# A nanobody on the helices and strands of an ABM domain

The surface covered by this nanobody combined helices bearing hydrophobic side chains and arginines, a proline-containing loop, and a strand offering valine, glutamine and histidines. It belonged to an ABM domain-containing protein from Pseudomonadota.

Target sequence: MIHEIAQITIKPGMEAQFEAGVAQAKPLFLRARGCHGLNLQRSIEEPSRYTLVVAWETVEDHMVHFRESDDFQTWRKLVGDCFVAPPQVHHVNTVI

Starting nanobody: QVQLQESGGGLVQAGGSLRLSCKASGIIISSYDMTWYRQAPGKERELVALIYSSGSIYTVDSVKGRFTISRDNVQNTVYLEMNNLKPEDTAVYYCNADRYLLDEDYWGQGTQVTVSS

Predicted complex (target, then binder):
């Protein structure tokens, strides 16, 4: 099990819209091949900055299978307008 | 118009090395996640290596330690250094440029890599 870490900066004033969009997208992730969970974390110090954490069985489940799905297009439409800049995405193992 | 042009494929004996190049025009590669995929006949396309716009790198376990992705932002080119090649690495290799959740996803036409025993 690995985690997708998406670091996201939202246009000021669009935070509530973004959070609602992620909440609406949560079922799309949970039904995706290899997905085991999603949470959205909001920065305390910089309230327009978020971290989206998604648990995947493999990096390919995220980067190939989910990205090729119709649900990915729905996800993009739900939140894409909120971004100040392209999200920064990477993948991690849990070691502790 | 955006173009990704792969080169450097060919026929090589097992244990050999190749360097693939993906030259981009119409985009600045440092603003994109750049990925090498491969597809063997009768198989699904699979991810090989990825360099994020941030510069962080991911390599799949089956090629880790043998393949290295890198980029040259001045030449606007992404590379895949392939060492200790095996017959199972035989595939068409594709370069991809993508911006996460933006409507920008570009593909090259591919370069054939054939590894003989």
């Amino acid at each position: 099990m690995i985690h997708e870490i998406a670091q996201i900066t939202i246009k000021p004033g669009m935070e509530a819209q973004f959070e609602a969009g992620v909440a609406q997208a949560k079922p799309l992730f949970l039904r995706a091949r290899g997905c085991h969970g999603l949470n959205l974390q909001r920065s305390i110090e910089e309230p327009s900055r978020y971290t989206l954490v998604v648990a995947w069985e493999t990096v390919e489940d995220h980067m190939v299978h989910f990205r090729e799905s119709d649900d990915f297009q729905t996800w993009r439409k739900l939140v894409g307008d909120c971004f100040v800049a392209p999200p920064q995405v990477h993948h991690v193992n849990t070691v502790i | 118009q955006v173009q990704l042009q792969e080169s450097g494929g060919g026929l090589v004996q097992a244990g050999g090395s190749l360097r693939l190049s993906c030259k981009a025009s119409g985009i600045i590669i440092s603003s994109y996640d750049m990925t090498w995929y491969r597809q063997a006949p009768g198989k699904e396309r699979e991810l090989v290596a990825l360099i994020y716009s941030s510069g962080s790198i991911y390599t799949v376990d089956s090629v880790k330690g043998r393949f290295t992705i890198s980029r040259d932002n001045v030449q606007n080119t992404v590379y895949l250094e392939m060492n200790n090649l095996k017959p199972e690495d035989t595939a068409v290799y594709y370069c991809n440029a993508d911006r996460y959740l933006l409507d920008e996803d570009y593909w090259g036409q591919g370069t054939q890599v054939t590894v003989s025993s």

All structures and binding effects described here came from computation, not from experiment. In each round, mutations were made in the best nanobody so far, called the reference, and the variant was compared with it. Residues are numbered sequentially along each chain, not by an antibody scheme. CDR1, CDR2 and CDR3 are the nanobody's variable loops, and the framework is their scaffold.

## CDR2 on the strand, CDR3 on the helix and loop

Round 1 put phenylalanine in place of Tyr52, in CDR2, and the variant underperformed the starting design in silico. The tyrosine had rested against the target's Val89, His90 and His91, hydrogen-bonding to His91. The variant could not be placed reliably on the target. Since phenylalanine lacks only the hydroxyl, that group probably helped to anchor the loop.

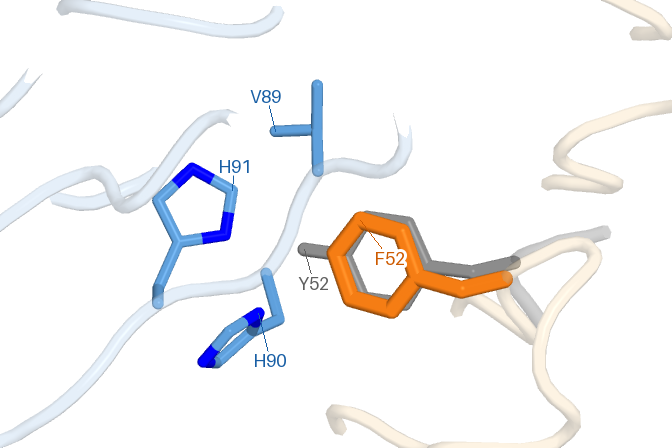
Phenylalanine in place of Tyr52 beside the target's Val89, His90 and His91, with the old side chain gray, the new one orange and target residues blue. These views use one predicted model apiece and draw its polar contacts as dashes; the text follows the consensus of the predictions, so the two can differ.

With tryptophan in place of Arg99, in CDR3, round 2 also underperformed. Arginine had leaned on the target's Pro86, and without it the binding geometry became uncertain. A flexible chain may have suited that loop better than a bulky, rigid ring.

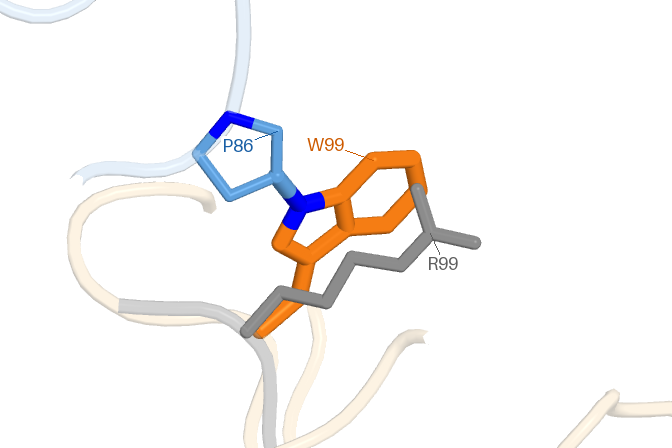
Tryptophan in place of Arg99, with the target's Pro86.

Round 3 combined tyrosine in place of Ser53 (CDR2) with asparagine in place of Leu101 (CDR3), and underperformed. Serine had hydrogen-bonded to the target's Gln88, while leucine had nestled among its Phe72, Trp75, Arg76 and Phe83. No dependable complex emerged. A polar amide seemed a poor match for that aromatic patch, although either mutation could have been responsible.

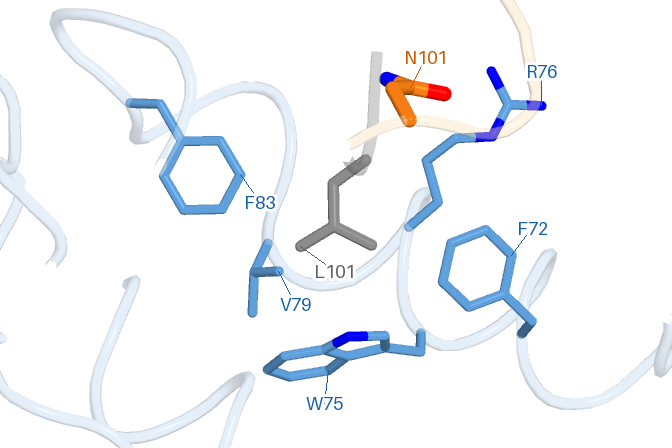
Asparagine in place of Leu101, overlaid on the earlier pose, with the target's Phe72, Trp75, Arg76 and Phe83.

Glutamate in place of Leu50, in CDR2, underperformed in round 4. Leucine had only grazed the target's Met63, and the variant's position was unresolved, so the contacts explained little. One possibility was the cost of partly burying a charge.

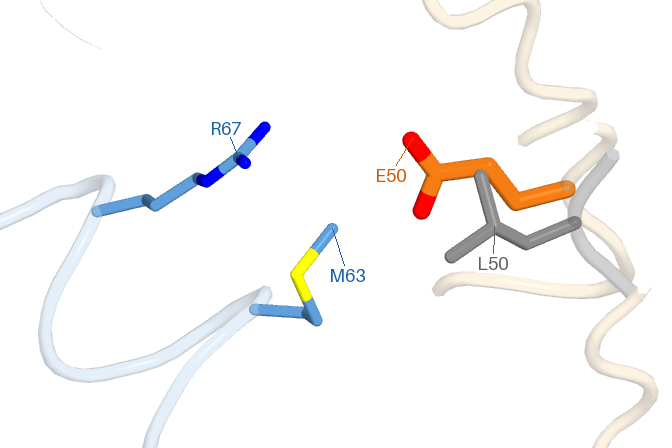
Glutamate in place of Leu50, with the target's Met63 and Arg67.

Round 5 tried leucine in place of Asp33, in CDR1, and the result underperformed the reference. Aspartate had held no consistent contact with the target, so no lost interaction accounted for the variant's uncertain placement.

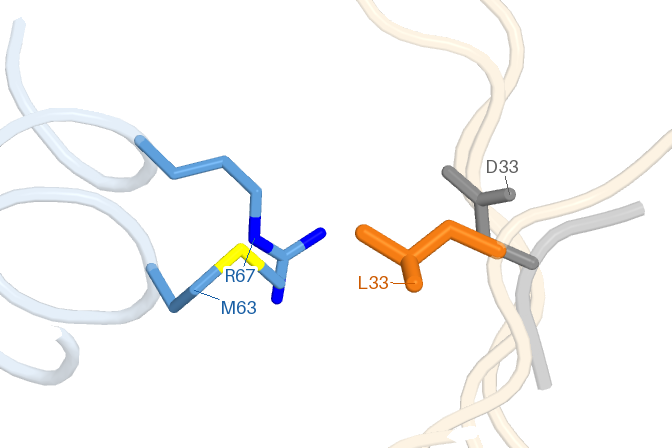
Leucine in place of Asp33, with the target's Met63 and Arg67.

In round 6, serine in place of Tyr52 and valine in place of Tyr100 together underperformed. Tyr100, in CDR3, had hydrogen-bonded to the target's Glu4 and Trp75 and lain against its Pro87 and Val89, while Tyr52 had covered the strand. No convincing arrangement was found. Both replacements were presumably too short to reach the old partners, but their effects were not separated.

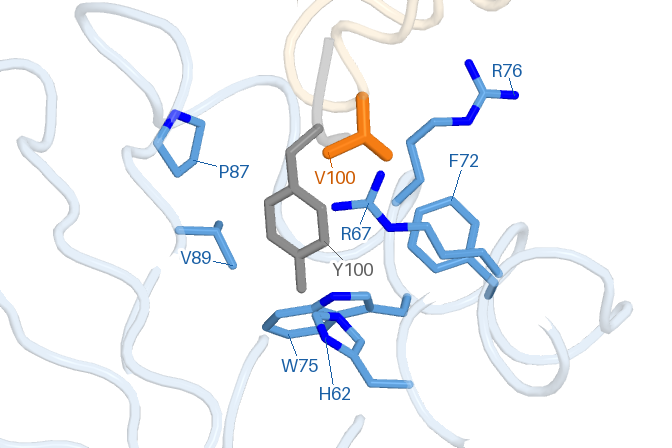
Valine in place of Tyr100, overlaid on the earlier pose, with target residues including Trp75, Pro87 and Val89.

Arginine in place of Tyr58, in CDR2, underperformed in silico in round 7. The ring had covered Val59 on a target helix, and the variant found no well-defined position. A charged side chain was plausibly a poorer partner for valine.

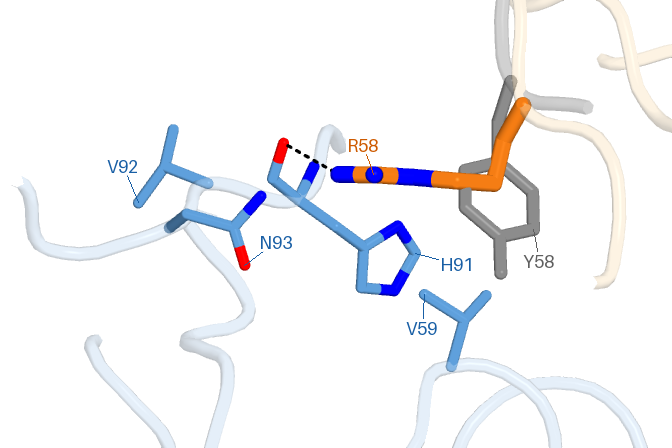
Arginine in place of Tyr58, with the target's Val59, His91, Val92 and Asn93.

## Around the target's Pro86, Arg67 and Val89

Round 8 brought threonine in place of Ser53 and methionine in place of Leu102, a pair that outperformed the reference in silico. Threonine preserved the hydrogen bond to the target's Gln88. In CDR3, leucine had met only the target's Pro86, whereas the longer, more flexible methionine also reached Phe83 and Ala85. That wider hydrophobic contact may have helped, though neither mutation was tested alone. Both were carried forward.

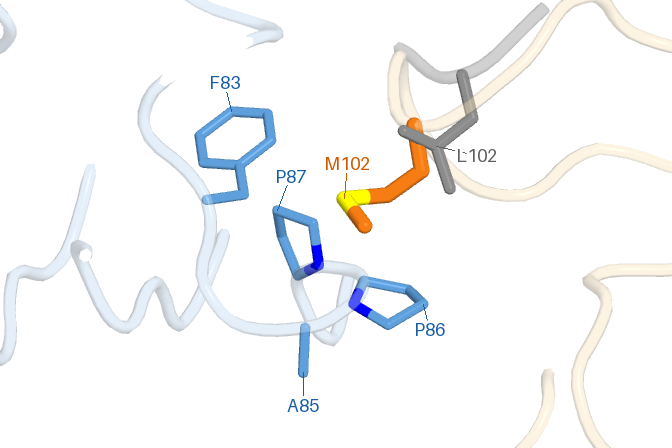
Methionine in place of Leu102, with the target's Phe83, Ala85, Pro86 and Pro87.

Asparagine in place of Asp98 and phenylalanine in place of Tyr100, both in CDR3, underperformed the new reference in round 9. Asparagine stayed against the target's Arg67 without the salt bridge. Phenylalanine lay against the target's Ala6, Pro87 and Val89 but lacked the hydrogen bond to Glu4. Elsewhere, the binder's Tyr37 gained a hydrogen bond to Arg67, and its Leu101 left the target's Arg76. The missing hydroxyl was one possible cause among these changes.

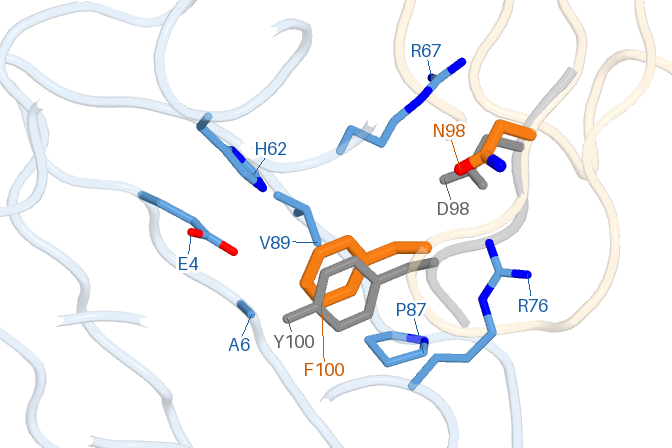
Phenylalanine in place of Tyr100 and asparagine in place of Asp98, with target residues including Glu4, Ala6 and Arg67.

Round 10, with leucine in place of Tyr52, underperformed by a wide margin and yielded no trustworthy complex. Leucine offers neither a flat ring nor a side-chain hydrogen bond for the target's His91, suggesting that hydrophobicity alone was insufficient on this strand.

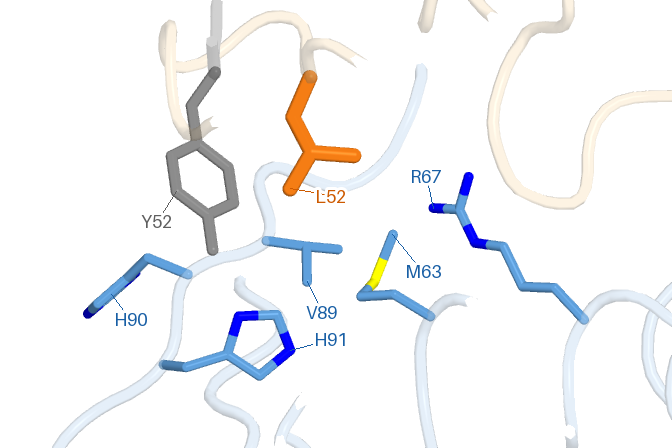
Leucine in place of Tyr52, with the target's Met63, Arg67, Val89, His90 and His91.

Tryptophan in place of Asp98 outperformed the reference in round 11 and was kept. The salt bridge to the target's Arg67 disappeared, but the indole spread across its Met63, Arg67 and Phe72, and the binder's framework Tyr37 gained a hydrogen bond to Arg67. Aromatic rings pair well with methionine, arginine and other rings, and here the broader contact apparently outweighed the charge pair.

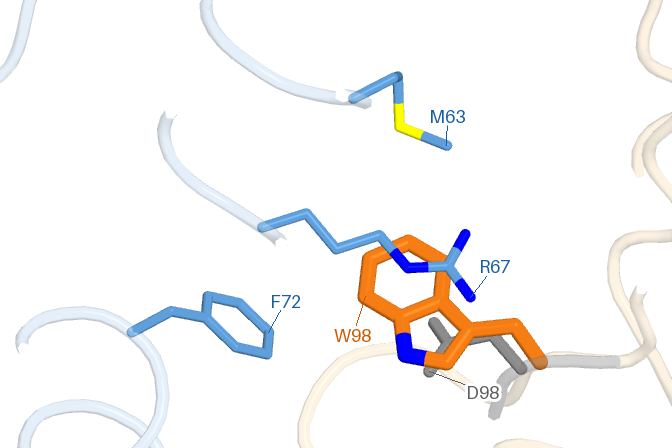
Tryptophan in place of Asp98, with the target's Met63, Arg67 and Phe72.

Round 12 paired isoleucine in place of Asp33 with proline in place of Asp103, in CDR3. The variant outperformed in silico and became the reference. Isoleucine, like the aspartate before it, only brushed the target's Val89, while proline traded a salt bridge with the target's Arg76 for a faint contact. Neither explained the gain directly.

Nearby, the binder's Tyr100 settled against the target's His62 and hydrogen-bonded to it, giving up Ala6, Pro87 and the bond to Trp75. The binder's Leu101 now reached Pro87. Proline restricts the backbone and might have reshaped CDR3, but the credit belonged to the pair.

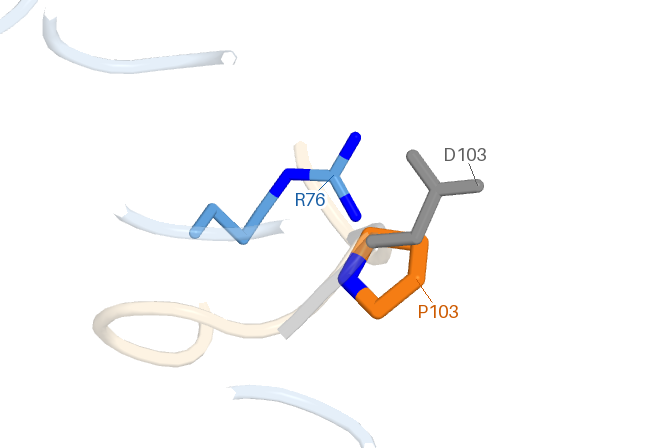
Proline in place of Asp103, with the target's Arg76.

## The target's histidines and aromatic patch

In round 13, methionine in place of Tyr52 underperformed. It merely skimmed the target's Val89, His90 and His91, with no hydrogen bond. The binder's Leu47 and Tyr58 gained contacts with the target's Val64 and Glu60, respectively, but its Trp98 lost the target's Phe72 and its Met102 lost Phe83. Loosening CDR2 seemed to disturb CDR3 as well.

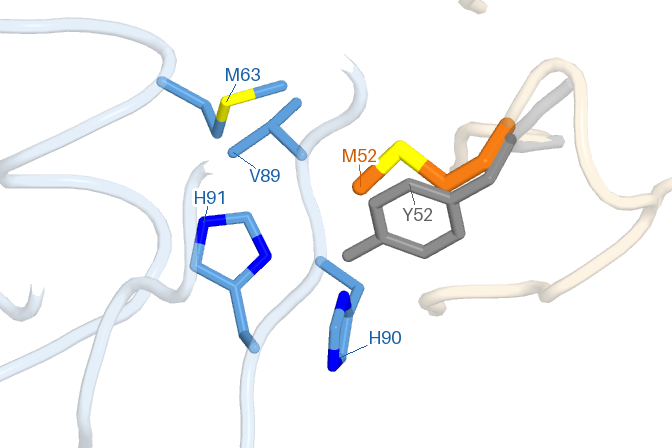
Methionine in place of Tyr52, with the target's Met63, Val89, His90 and His91.

Histidine in place of Leu101 and tryptophan in place of Met102 underperformed heavily in round 14. Leucine had contacted the target's Phe72, Trp75, Arg76, Phe83 and Pro87, and methionine its Phe83 and Pro86. The variant had no clear binding mode. Added polarity at 101, added bulk at 102, or both may have spoiled the hydrophobic fit.

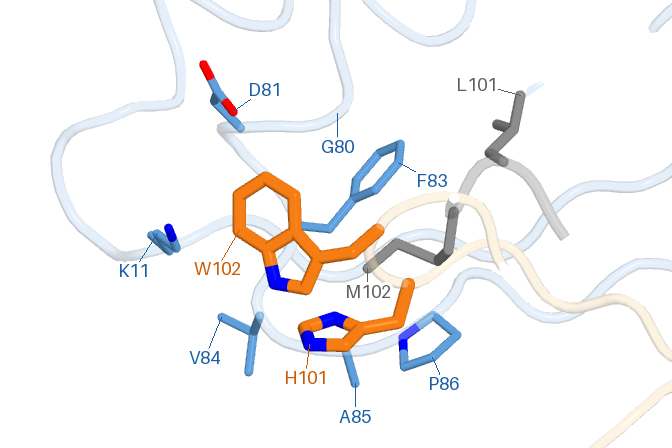
Histidine in place of Leu101 and tryptophan in place of Met102, overlaid on the earlier pose, with target residues including Phe83, Ala85 and Pro86.

Round 15 introduced phenylalanine in place of Ile33 and arginine in place of Tyr100, and greatly underperformed. Tyrosine had hydrogen-bonded to the target's Glu4 and His62 and sat among His62, Phe72 and Val89. Now the nanobody was modelled in a different orientation, with arginine against the target's Gln73 and residue 33 moved from the edge of Val89 to Asp70. Arginine might have looked like a natural partner for Glu4, but that pairing did not appear.

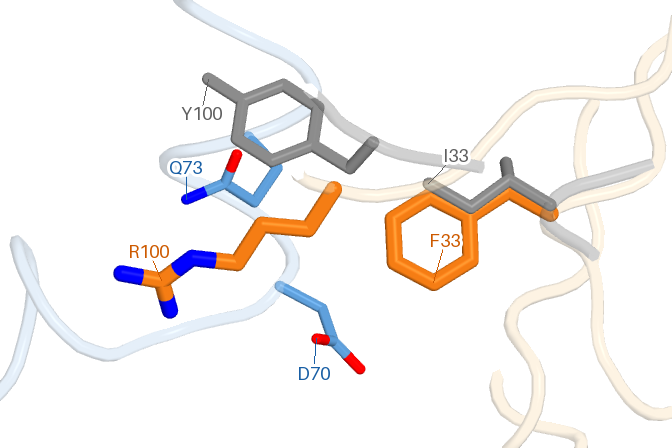
Arginine in place of Tyr100 and phenylalanine in place of Ile33, with the old binder overlaid on the new pose beside the target's Asp70 and Gln73.

With leucine in place of Tyr52 and serine in place of Thr53, round 16 underperformed. Serine maintained the hydrogen bond to the target's Gln88, but leucine retained only His90 from tyrosine's partners. The binder's Trp98 and Met102 again lost the target's Phe72 and Phe83. Given round 10, leucine was the likelier cause.

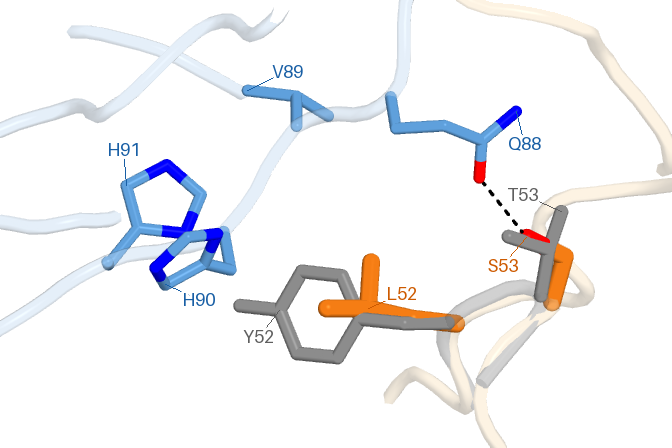
Leucine in place of Tyr52 and serine in place of Thr53, with the target's Gln88, Val89, His90 and His91.

Round 17 put lysine in place of Tyr100 and serine in place of Asp105, and underperformed severely in silico. This removed the ring that had hydrogen-bonded to the target's Glu4 and His62, along with a CDR3 carboxylate that had formed a salt bridge with its Arg67. The complex could not be modelled with confidence, and either loss could have contributed.

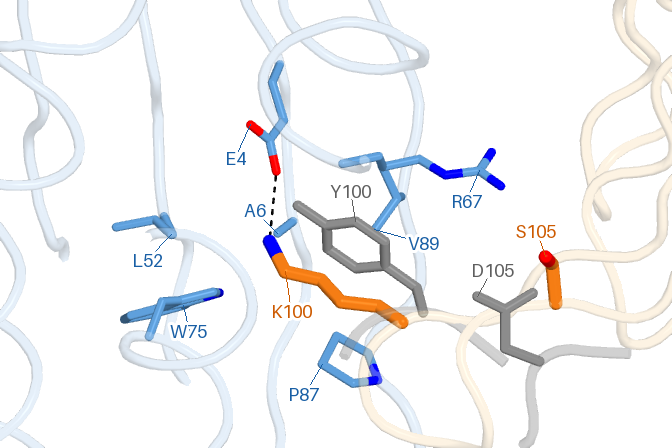
Lysine in place of Tyr100 and serine in place of Asp105, with target residues including Glu4, Arg67, Trp75 and Val89.

## The strand and the CDR1 side

Alanine in place of Tyr52 underperformed by a large margin in round 18. Its methyl group scarcely reached the target's Val89, and the contacts with His90 and His91 were gone. A new contact between the binder's Tyr58 and the target's Glu60 apparently could not compensate for the uncovered strand.

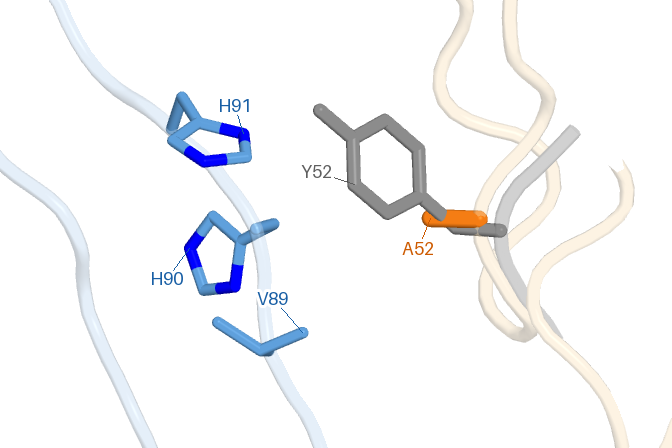
Alanine in place of Tyr52, with the target's Val89, His90 and His91.

In round 19, arginine in place of Ser30, in CDR1, performed about level with the reference and was not kept. Neither side chain engaged the target consistently, which probably explained why added size and charge mattered so little.

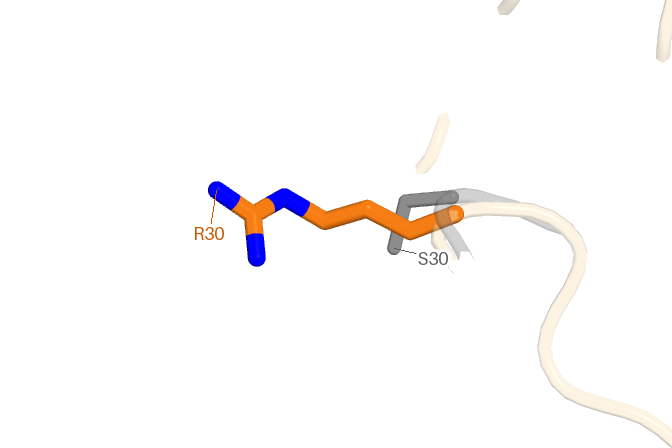
Arginine in place of Ser30, with no target residue near enough to be drawn.

## The whole interface

The best design was the one from round 12, which far outperformed the start in silico. It carried isoleucine in place of Asp33, threonine in place of Ser53, tryptophan in place of Asp98, methionine in place of Leu102 and proline in place of Asp103.

Final nanobody: QVQLQESGGGLVQAGGSLRLSCKASGIIISSYIMTWYRQAPGKERELVALIYTSGSIYTVDSVKGRFTISRDNVQNTVYLEMNNLKPEDTAVYYCNAWRYLMPEDYWGQGTQVTVSS

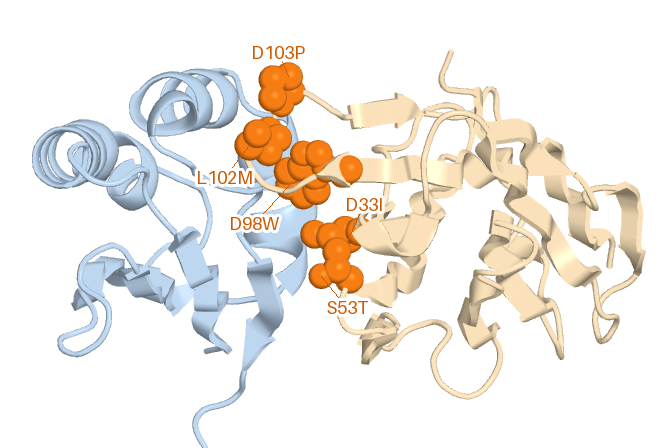
The final complex, with the target pale blue, the binder pale orange and the side chains that differ from the start as orange spheres.

Its interface was confidently predicted and extended into the framework. The binder's Tyr37 hydrogen-bonded to the target's Arg67 and Met63 backbone, its Arg45 formed a salt bridge with the target's Glu68, and its Leu47 and Val60 rested on the target's Glu60.

Along the target's strand, the predictions favored tyrosine at binder position 52, supplying both a ring and a hydrogen bond to His91. Every variant that replaced it underperformed. Beside it, a small hydroxyl side chain at 53 served the target's Gln88, and tyrosine was preferred to arginine at 58, over the target's Val59.

In CDR3, the predictions favored tryptophan at 98 across the target's Met63, Arg67 and Phe72, arginine at 99 against Pro86, and tyrosine at 100 for Glu4 and His62. Leucine at 101 and methionine at 102 suited the aromatic patch and proline loop, although the evidence for positions 100 to 102 came from paired mutations. Isoleucine at 33 and proline at 103 were likewise supported only together.

The salt bridges from binder positions 98 and 103 were dispensable in these models. What the predictions argued against was glutamate at 50, leucine at 33, tryptophan at 99, polar side chains at 101 and, most consistently, giving up the tyrosine at either 52 or 100.